The target was the mycothiol-dependent maleylpyruvate isomerase metal-binding domain-containing protein from Actinomycetes.

Target sequence: MNEFAGTWDRHAAPLAEVVHAVTDWDAASPCEGWSAADVLDHLMQTHRDFVIRHGREIPLVPGSPAEQWDHHAAAMAALVRDEAFVHTPVDTPFGESTVGQVLLDFYGMDLLVHRWDLATSQGADHRLGEDELAEVDAAVDGYGEAAYGPGVFNRPAEVPAGASRQQQVLARTGRRA

Starting minibinder sequence: MIKELLEKIEKAPGPEFLPRIIAEVLAAEEVDPEAKKLKKRLKEVIDENVSEEKLKKIWKEEL

Backbone model:
Amino acid sequence: MNEFAGTWDRHAAPLAEVVHAVTDWDAASPCEGWSAADVLDHLMQTHRDFVIRHGREIPLVPGSPAEQWDHHAAAMAALVRDEAFVHTPVDTPFGESTVGQVLLDFYGMDLLVHRWDLATSQGADHRLGEDELAEVDAAVDGYGEAAYGPGVFNRPAEVPAGASRQQQVLARTGRRA
Amino acid sequence: MIKELLEKIEKAPGPEFLPRIIAEVLAAEEVDPEAKKLKKRLKEVIDENVSEEKLKKIWKEEL
Repeated sequence: MNEFAGTWDRHAAPLAEVVHAVTDWDAASPCEGWSAADVLDHLMQTHRDFVIRHGREIPLVPGSPAEQWDHHAAAMAALVRDEAFVHTPVDTPFGESTVGQVLLDFYGMDLLVHRWDLATSQGADHRLGEDELAEVDAAVDGYGEAAYGPGVFNRPAEVPAGASRQQQVLARTGRRA
Repeated sequence: MIKELLEKIEKAPGPEFLPRIIAEVLAAEEVDPEAKKLKKRLKEVIDENVSEEKLKKIWKEEL
């Protein structure tokens, strides 16, 4: 299994469990103005847009949000295993990359943070692993000043005294864990 | 600085690069008001490349 598929699966598999646990798709999420359904739709739409720009597609299917996600996740799992797709060079304004690397850099992290958003919309005390928390920290560090630009993260949330590791890390993304 | 930012806007291969470019233009405007001119081109690029209507609105409203 190539490095892109391994990393993608590591984030996508736990999200599937959260998706199948949702009981109220109209519930408000931590993302202001977004329901649980909106969070999932955002993920699927941005993935579809990305793969279309790179010559592939993920058809829309009817069904419950969980059924739509299952179809979507299977399509993405196949795409990250497509060696020609993931190794296609991409020349970016910030340096050379590949389709697989751009996917992970921008959409892999979304799988992680929005997993917490979706679980939290249902009232769950969702726990991220230490490796996952380190990835969020690294992403915020890597964005620098841009982390708080439009459409990225809200300004850092307050961190209470004695806050857990997760509370500290998610606060950097504007989330009250 | 303005010429370099315009190049980034024109060469971005997809909208995933736009949040950083938007942040750089906004920061540049703090030092050089002429950077404001780039906002029109950014709005056009957002309209051409972003399909998600909620995201499109968010980004354009910041500009």

All structures and effects on binding were computed rather than measured, each verdict reflecting how a predicted interface was rated.

## Variant 1

The short version for K8L, E16M and R20D: likely far worse binding. The variant could not be placed reliably on the target, and the starting design remained the incumbent. Binder E16 had formed a salt bridge with target R53 and a hydrogen bond with Y107, which methionine could not reproduce. That loss was a plausible cause, although binder K8 and R20, both against target F94, changed too.

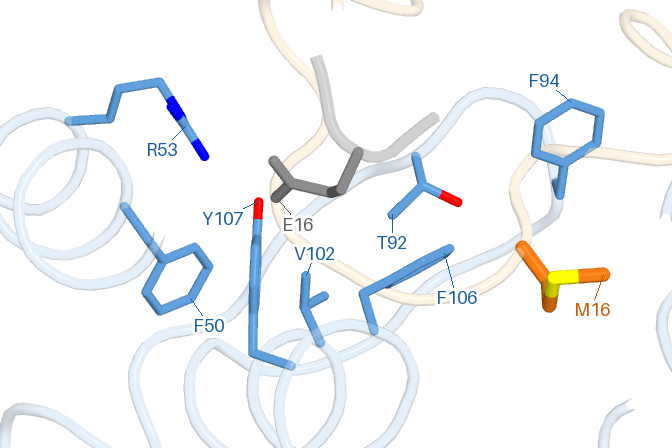
E16M laid onto the earlier pose near target F50, R53 and Y107, with the old side chain gray, the new one orange and target residues blue. Each close-up shows one of several predicted models, with close polar atoms joined by dashes; the discussion ignores those that don't recur across predictions.

## Variant 2

Predicted consequence of R20K: preserved binding. Lysine in the binder's second helix lay against target F94 and A146, as arginine had, suggesting that either long, positive side chain could supply this contact. The change was not kept.

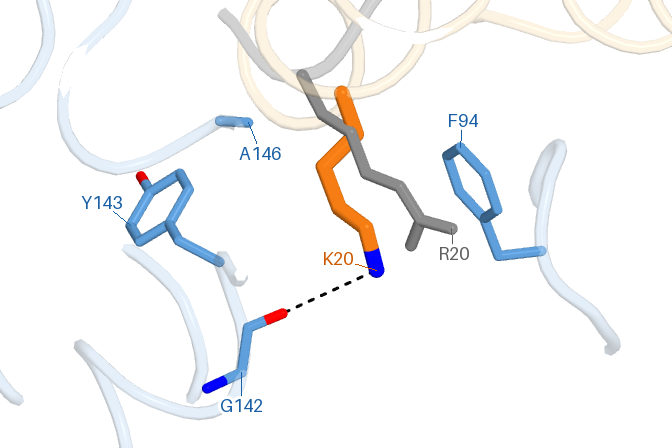
R20K beside target F94, G142, Y143 and A146.

## Variant 3

The modelled interface after L26I was plausibly as stable as before. Binder L26 had only grazed target P150, and isoleucine made no consistent contact, so there was apparently little to lose. The incumbent stood.

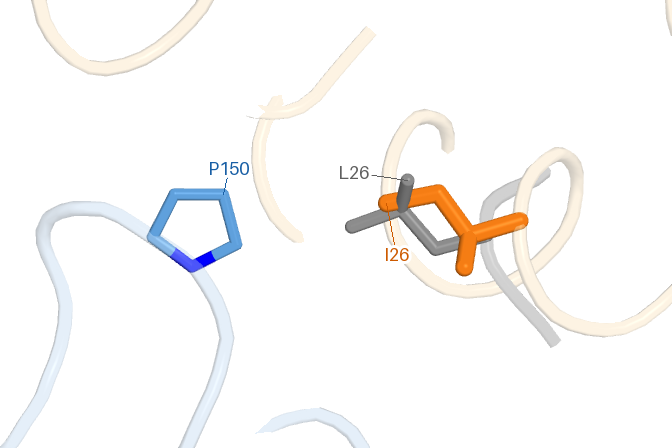
L26I near target P150.

## Variant 4

The P13L, E24D and S51T variant was one to drop, predicted to bind far worse. No dependable binding arrangement emerged. In the incumbent, P13 had rested on target V90 and T92, E24 had brushed target F94, and S51 had hydrogen-bonded to target D49. Either loop change might have disturbed the local fit, but the three effects could not be separated.

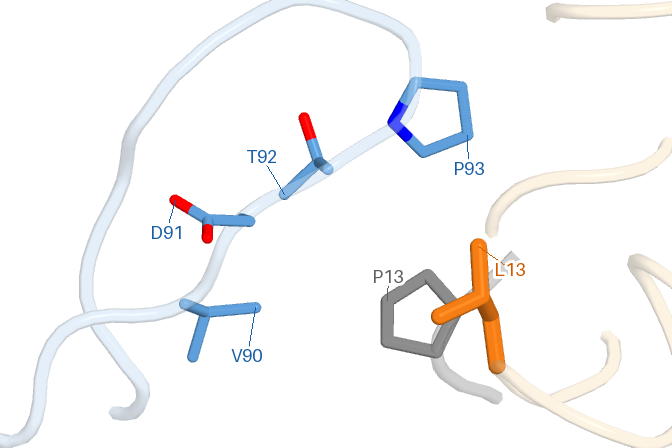
P13L beside target V90, D91, T92 and P93.

## Variant 5

The changes were E16F and K54Y, and the expected hold on the target was far looser. The binder's position became uncertain, and both were discarded. Binder K54 had only skimmed target G33, W34 and D38, so suspicion fell more on E16F. Phenylalanine might have suited the target's nearby aromatic rings, but it could not replace glutamate's polar bonds to R53 and Y107.

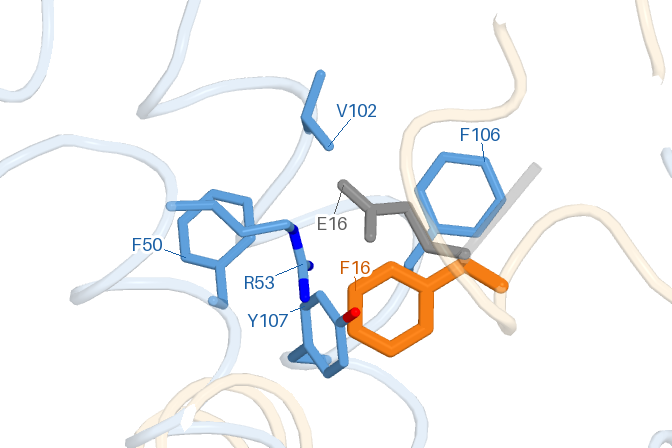
E16F laid onto the earlier pose among target F50, R53, V102, F106 and Y107.

## Variant 6

In short, P15E, R20F and W59F likely made binding far worse. With no trustworthy placement for the variant, the incumbent stayed. Binder W59 had donated a hydrogen bond to the backbone of target P150 through a ring NH that phenylalanine lacks. The binder also lost a rigid proline beside target R53 and an arginine against target F94 and A146, so no single change could be blamed.

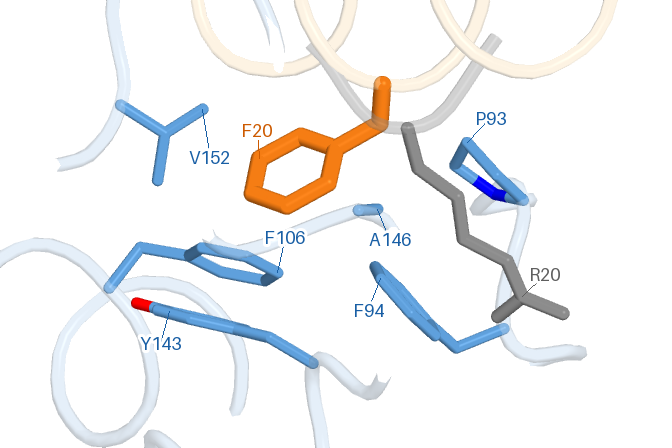
R20F among target F94, F106, Y143 and A146.

## Variant 7

The computed consequence of E16F and F17R was greatly weakened binding. The variant found no convincing seat and was rejected. Binder F17 had occupied a largely nonpolar patch of target T92, P93, F94, V102 and F106. Placing a charge there was probably costly, as was removing the polar bonds of binder E16.

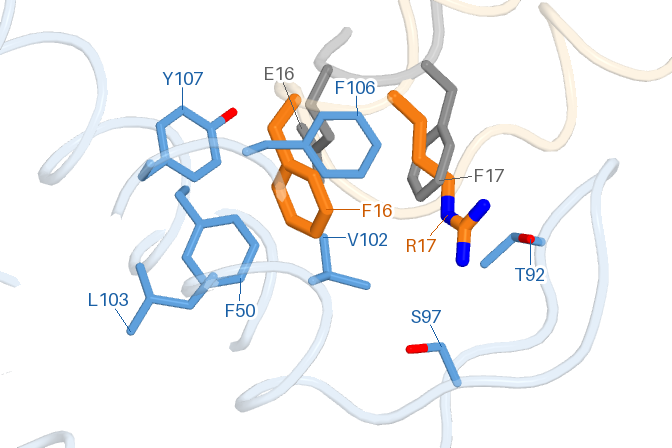
E16F and F17R laid onto the earlier pose near target F50, T92, V102, F106 and Y107.

## Variant 8

After K8M, the predicted interface was about as stable as before. Methionine in the binder's first helix met target P93 and F94 just as lysine had, suggesting that this contact did not need a charge. The incumbent kept K8.

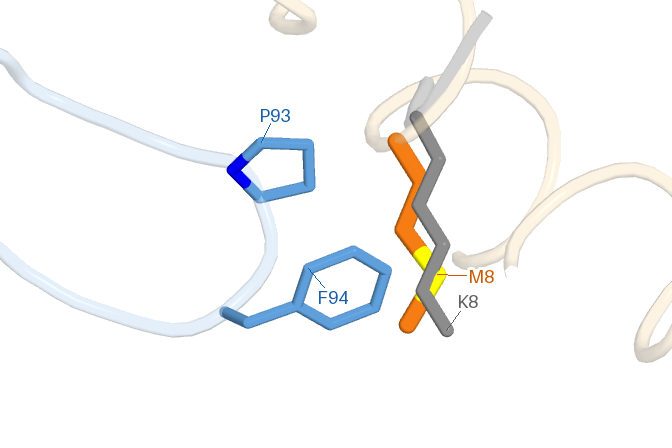
K8M beside target P93 and F94.

## Variant 9

The P13V and E62R variant was dropped, being expected to bind far worse. Its placement was too uncertain to reveal new contacts. Binder P13 had touched target V90 and T92, while binder E62 had leaned on target P150. A loosened loop or the charge reversal could have mattered, but the contacts did not settle the question.

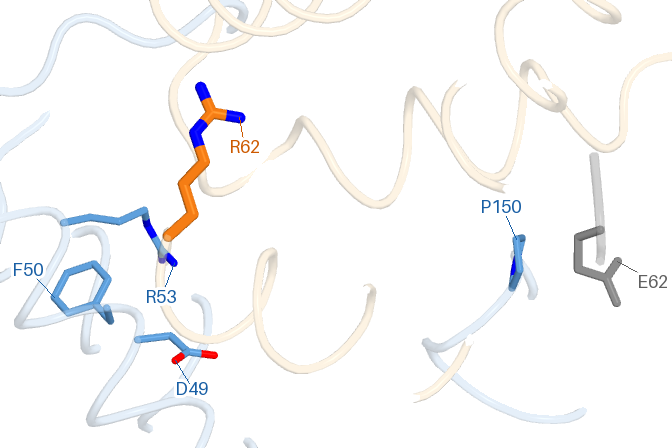
E62R laid onto the earlier pose, with target D49, F50, R53 and P150.

## Variant 10

Changes: P13H and F17M. Predicted effect on the binder's hold: far looser. The complex had no well-defined arrangement, and neither change was kept. Both original residues had lain along the target's stretch from V90 to F94. Methionine retained the nonpolar character of binder position 17 but lost the flat ring, a possible cost that could not be distinguished from that of replacing proline.

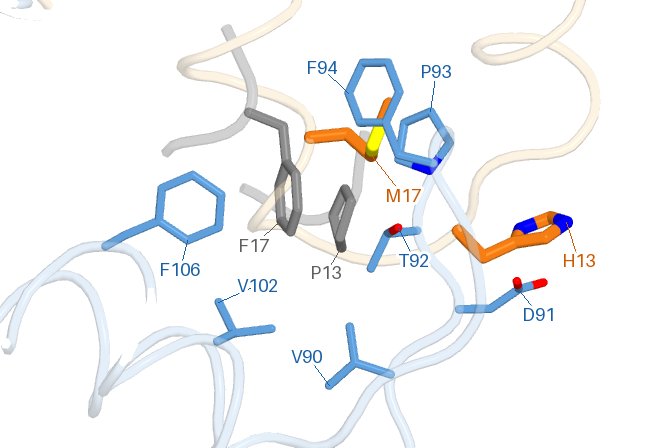
P13H and F17M laid onto the earlier pose near target V90, T92, P93, F94 and F106.

## Variant 11

The short version for E52D: likely better binding. Aspartate in this binder loop kept the hydrogen bond to target H42, nestled against that histidine and added a backbone hydrogen bond with target Q45. Being one methylene shorter, it may have let the loop sit closer. Elsewhere, binder P15 shifted from target R53 to T46 and F106. This variant became the incumbent.

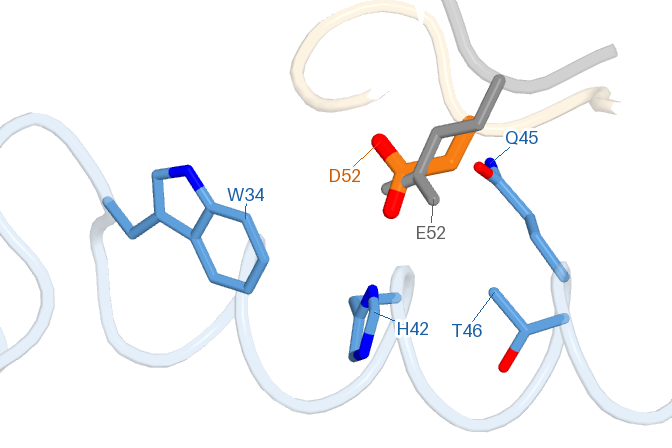
E52D beside target W34, H42, Q45 and T46.

## Variant 12

Predicted consequence of A12F, P15R and R20F: strengthened binding. Where alanine had scarcely reached target P93, binder F12 covered D91, T92 and P93. Binder R15 kept proline's contact with target T46, traded F106 for Y107 and formed a salt bridge with D110. Binder F20 retained target F94 and A146 while adding the rings of F106 and Y143.

Each change offered a plausible benefit, and all three were carried forward. R20F had also appeared in variant 6, a reminder that a losing combination need not condemn each of its members.

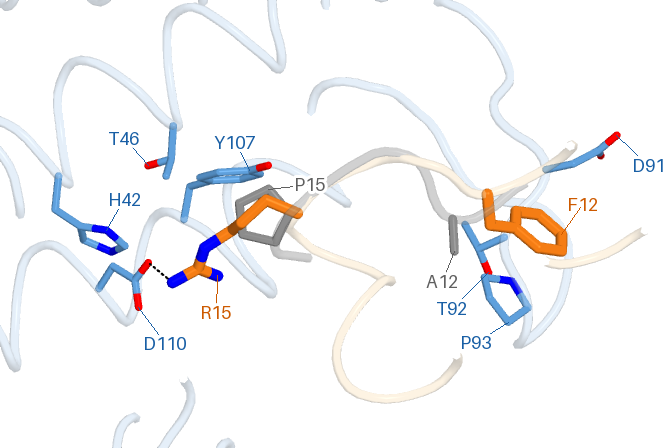
P15R and A12F with target T46, D91, T92, P93, Y107 and D110.

## Variant 13

The modelled interface after P13V and R15F was plausibly more stable. Binder F15 gave up the salt bridge but lay against target H42, T46, Y107 and D110, suggesting that filling this site could serve in place of pairing charges. Binder V13, like proline, made only glancing contact with target R53. Both changes entered the incumbent, their separate contributions unresolved.

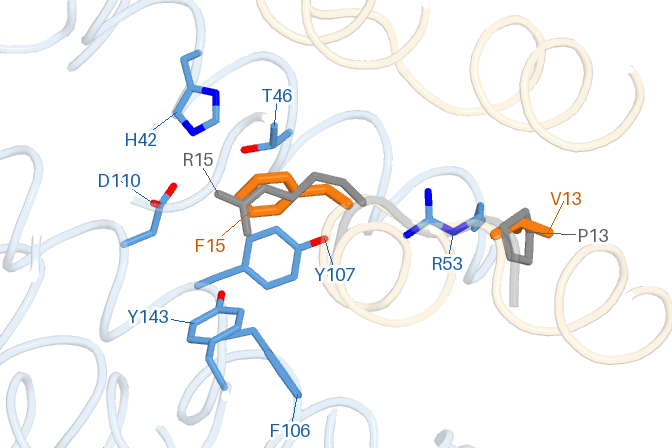
R15F and P13V with target H42, T46, R53, Y107 and D110.

## Variant 14

The F20V variant was one to drop, with weaker predicted binding. Valine reached only target F94, losing phenylalanine's contacts with F106, Y143 and A146, and binder A23 also parted from target A146. This isolated change supported the value of F20, probably because its large ring spanned an aromatic patch that a short, branched side chain could not.

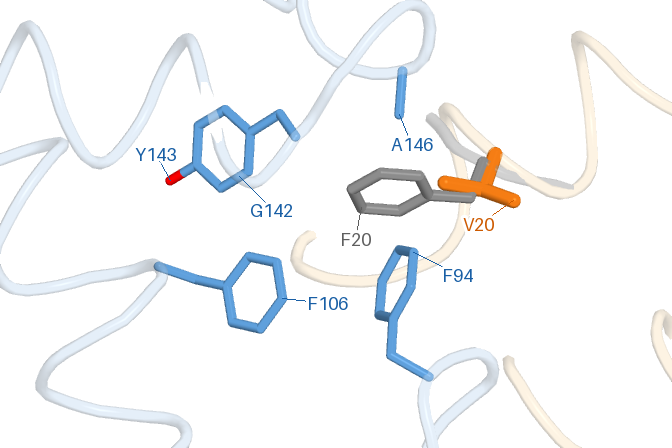
F20V among target F94, F106, G142, Y143 and A146.

## Variant 15

With V13P and E62K, the expected hold on the target was neither tighter nor looser. Binder position 13 still just brushed target R53, and binder K62 rested on target P150 as glutamate had. The incumbent stayed. The result hinted that R15F had driven the gain in variant 13, while leaving unexplained the collapse of variant 9, which had altered positions 13 and 62 in the starting design.

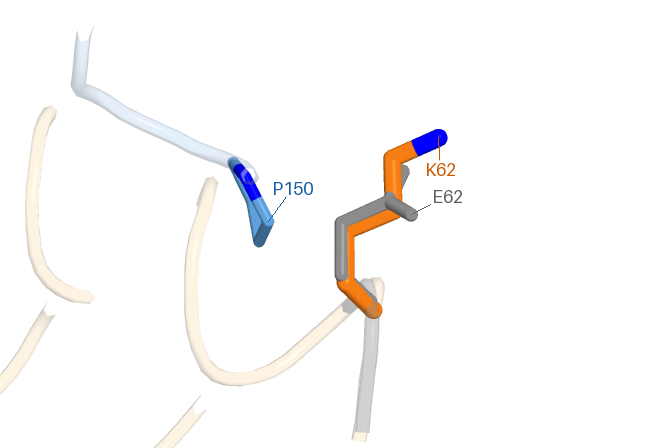
E62K beside target P150.

## Variant 16

The short version for D52W: likely far worse binding. Tryptophan spread across target W34, D38, D41, H42 and Q45, but the hydrogen bonds to H42 and Q45 disappeared. Binder F15 also lost touch with target H42 and D110. The bulky ring apparently sacrificed a precise polar fit and disturbed neighboring contacts, so D52 was retained.

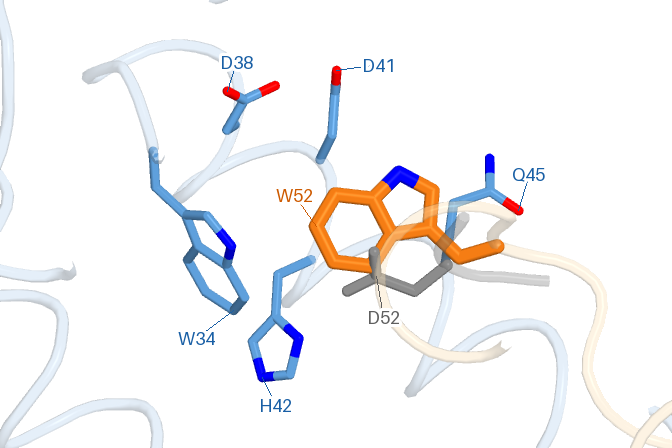
D52W among target W34, D38, D41, H42 and Q45.

## The final design

The best design was variant 13, which carried A12F, P13V, P15F, R20F and E52D relative to the start. Its interface was modelled with confidence, and it was predicted to bind far better than the starting design.

Final sequence: MIKELLEKIEKFVGFEFLPFIIAEVLAAEEVDPEAKKLKKRLKEVIDENVSDEKLKKIWKEEL

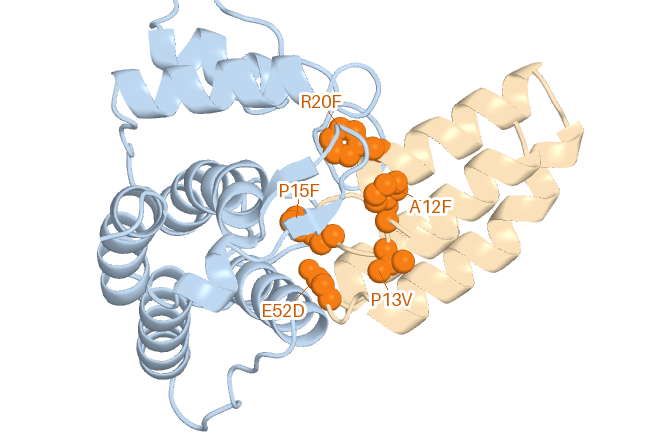
The whole final complex, with the target pale blue, the binder pale orange and side chains that differ from the start as orange spheres.

The predictions favored aromatic side chains at binder positions 12, 15, 17 and 20. F12 and F17 covered target T92 and P93, F15 sat by target H42 and Y107, and F20 spanned target F94, F106 and Y143. Of these, only F20 was tested alone.

They also favored particular polar contacts: a short acidic residue at binder position 52 for target H42 and Q45 and, judging from combined changes, glutamate at 16 for target R53 and Y107. The hydrogen bonds from binder S51 to target D49 and from binder W59 to the target's P150 backbone seemed worth keeping, on weaker evidence. Binder positions 8 and 26 tolerated the changes tried, while 13 and 62 gave mixed results.

The clearest things to avoid in the modelled binder were a bulky ring at 52 and a small side chain at 20. Every combination that removed E16 or F17 was also predicted to bind far worse.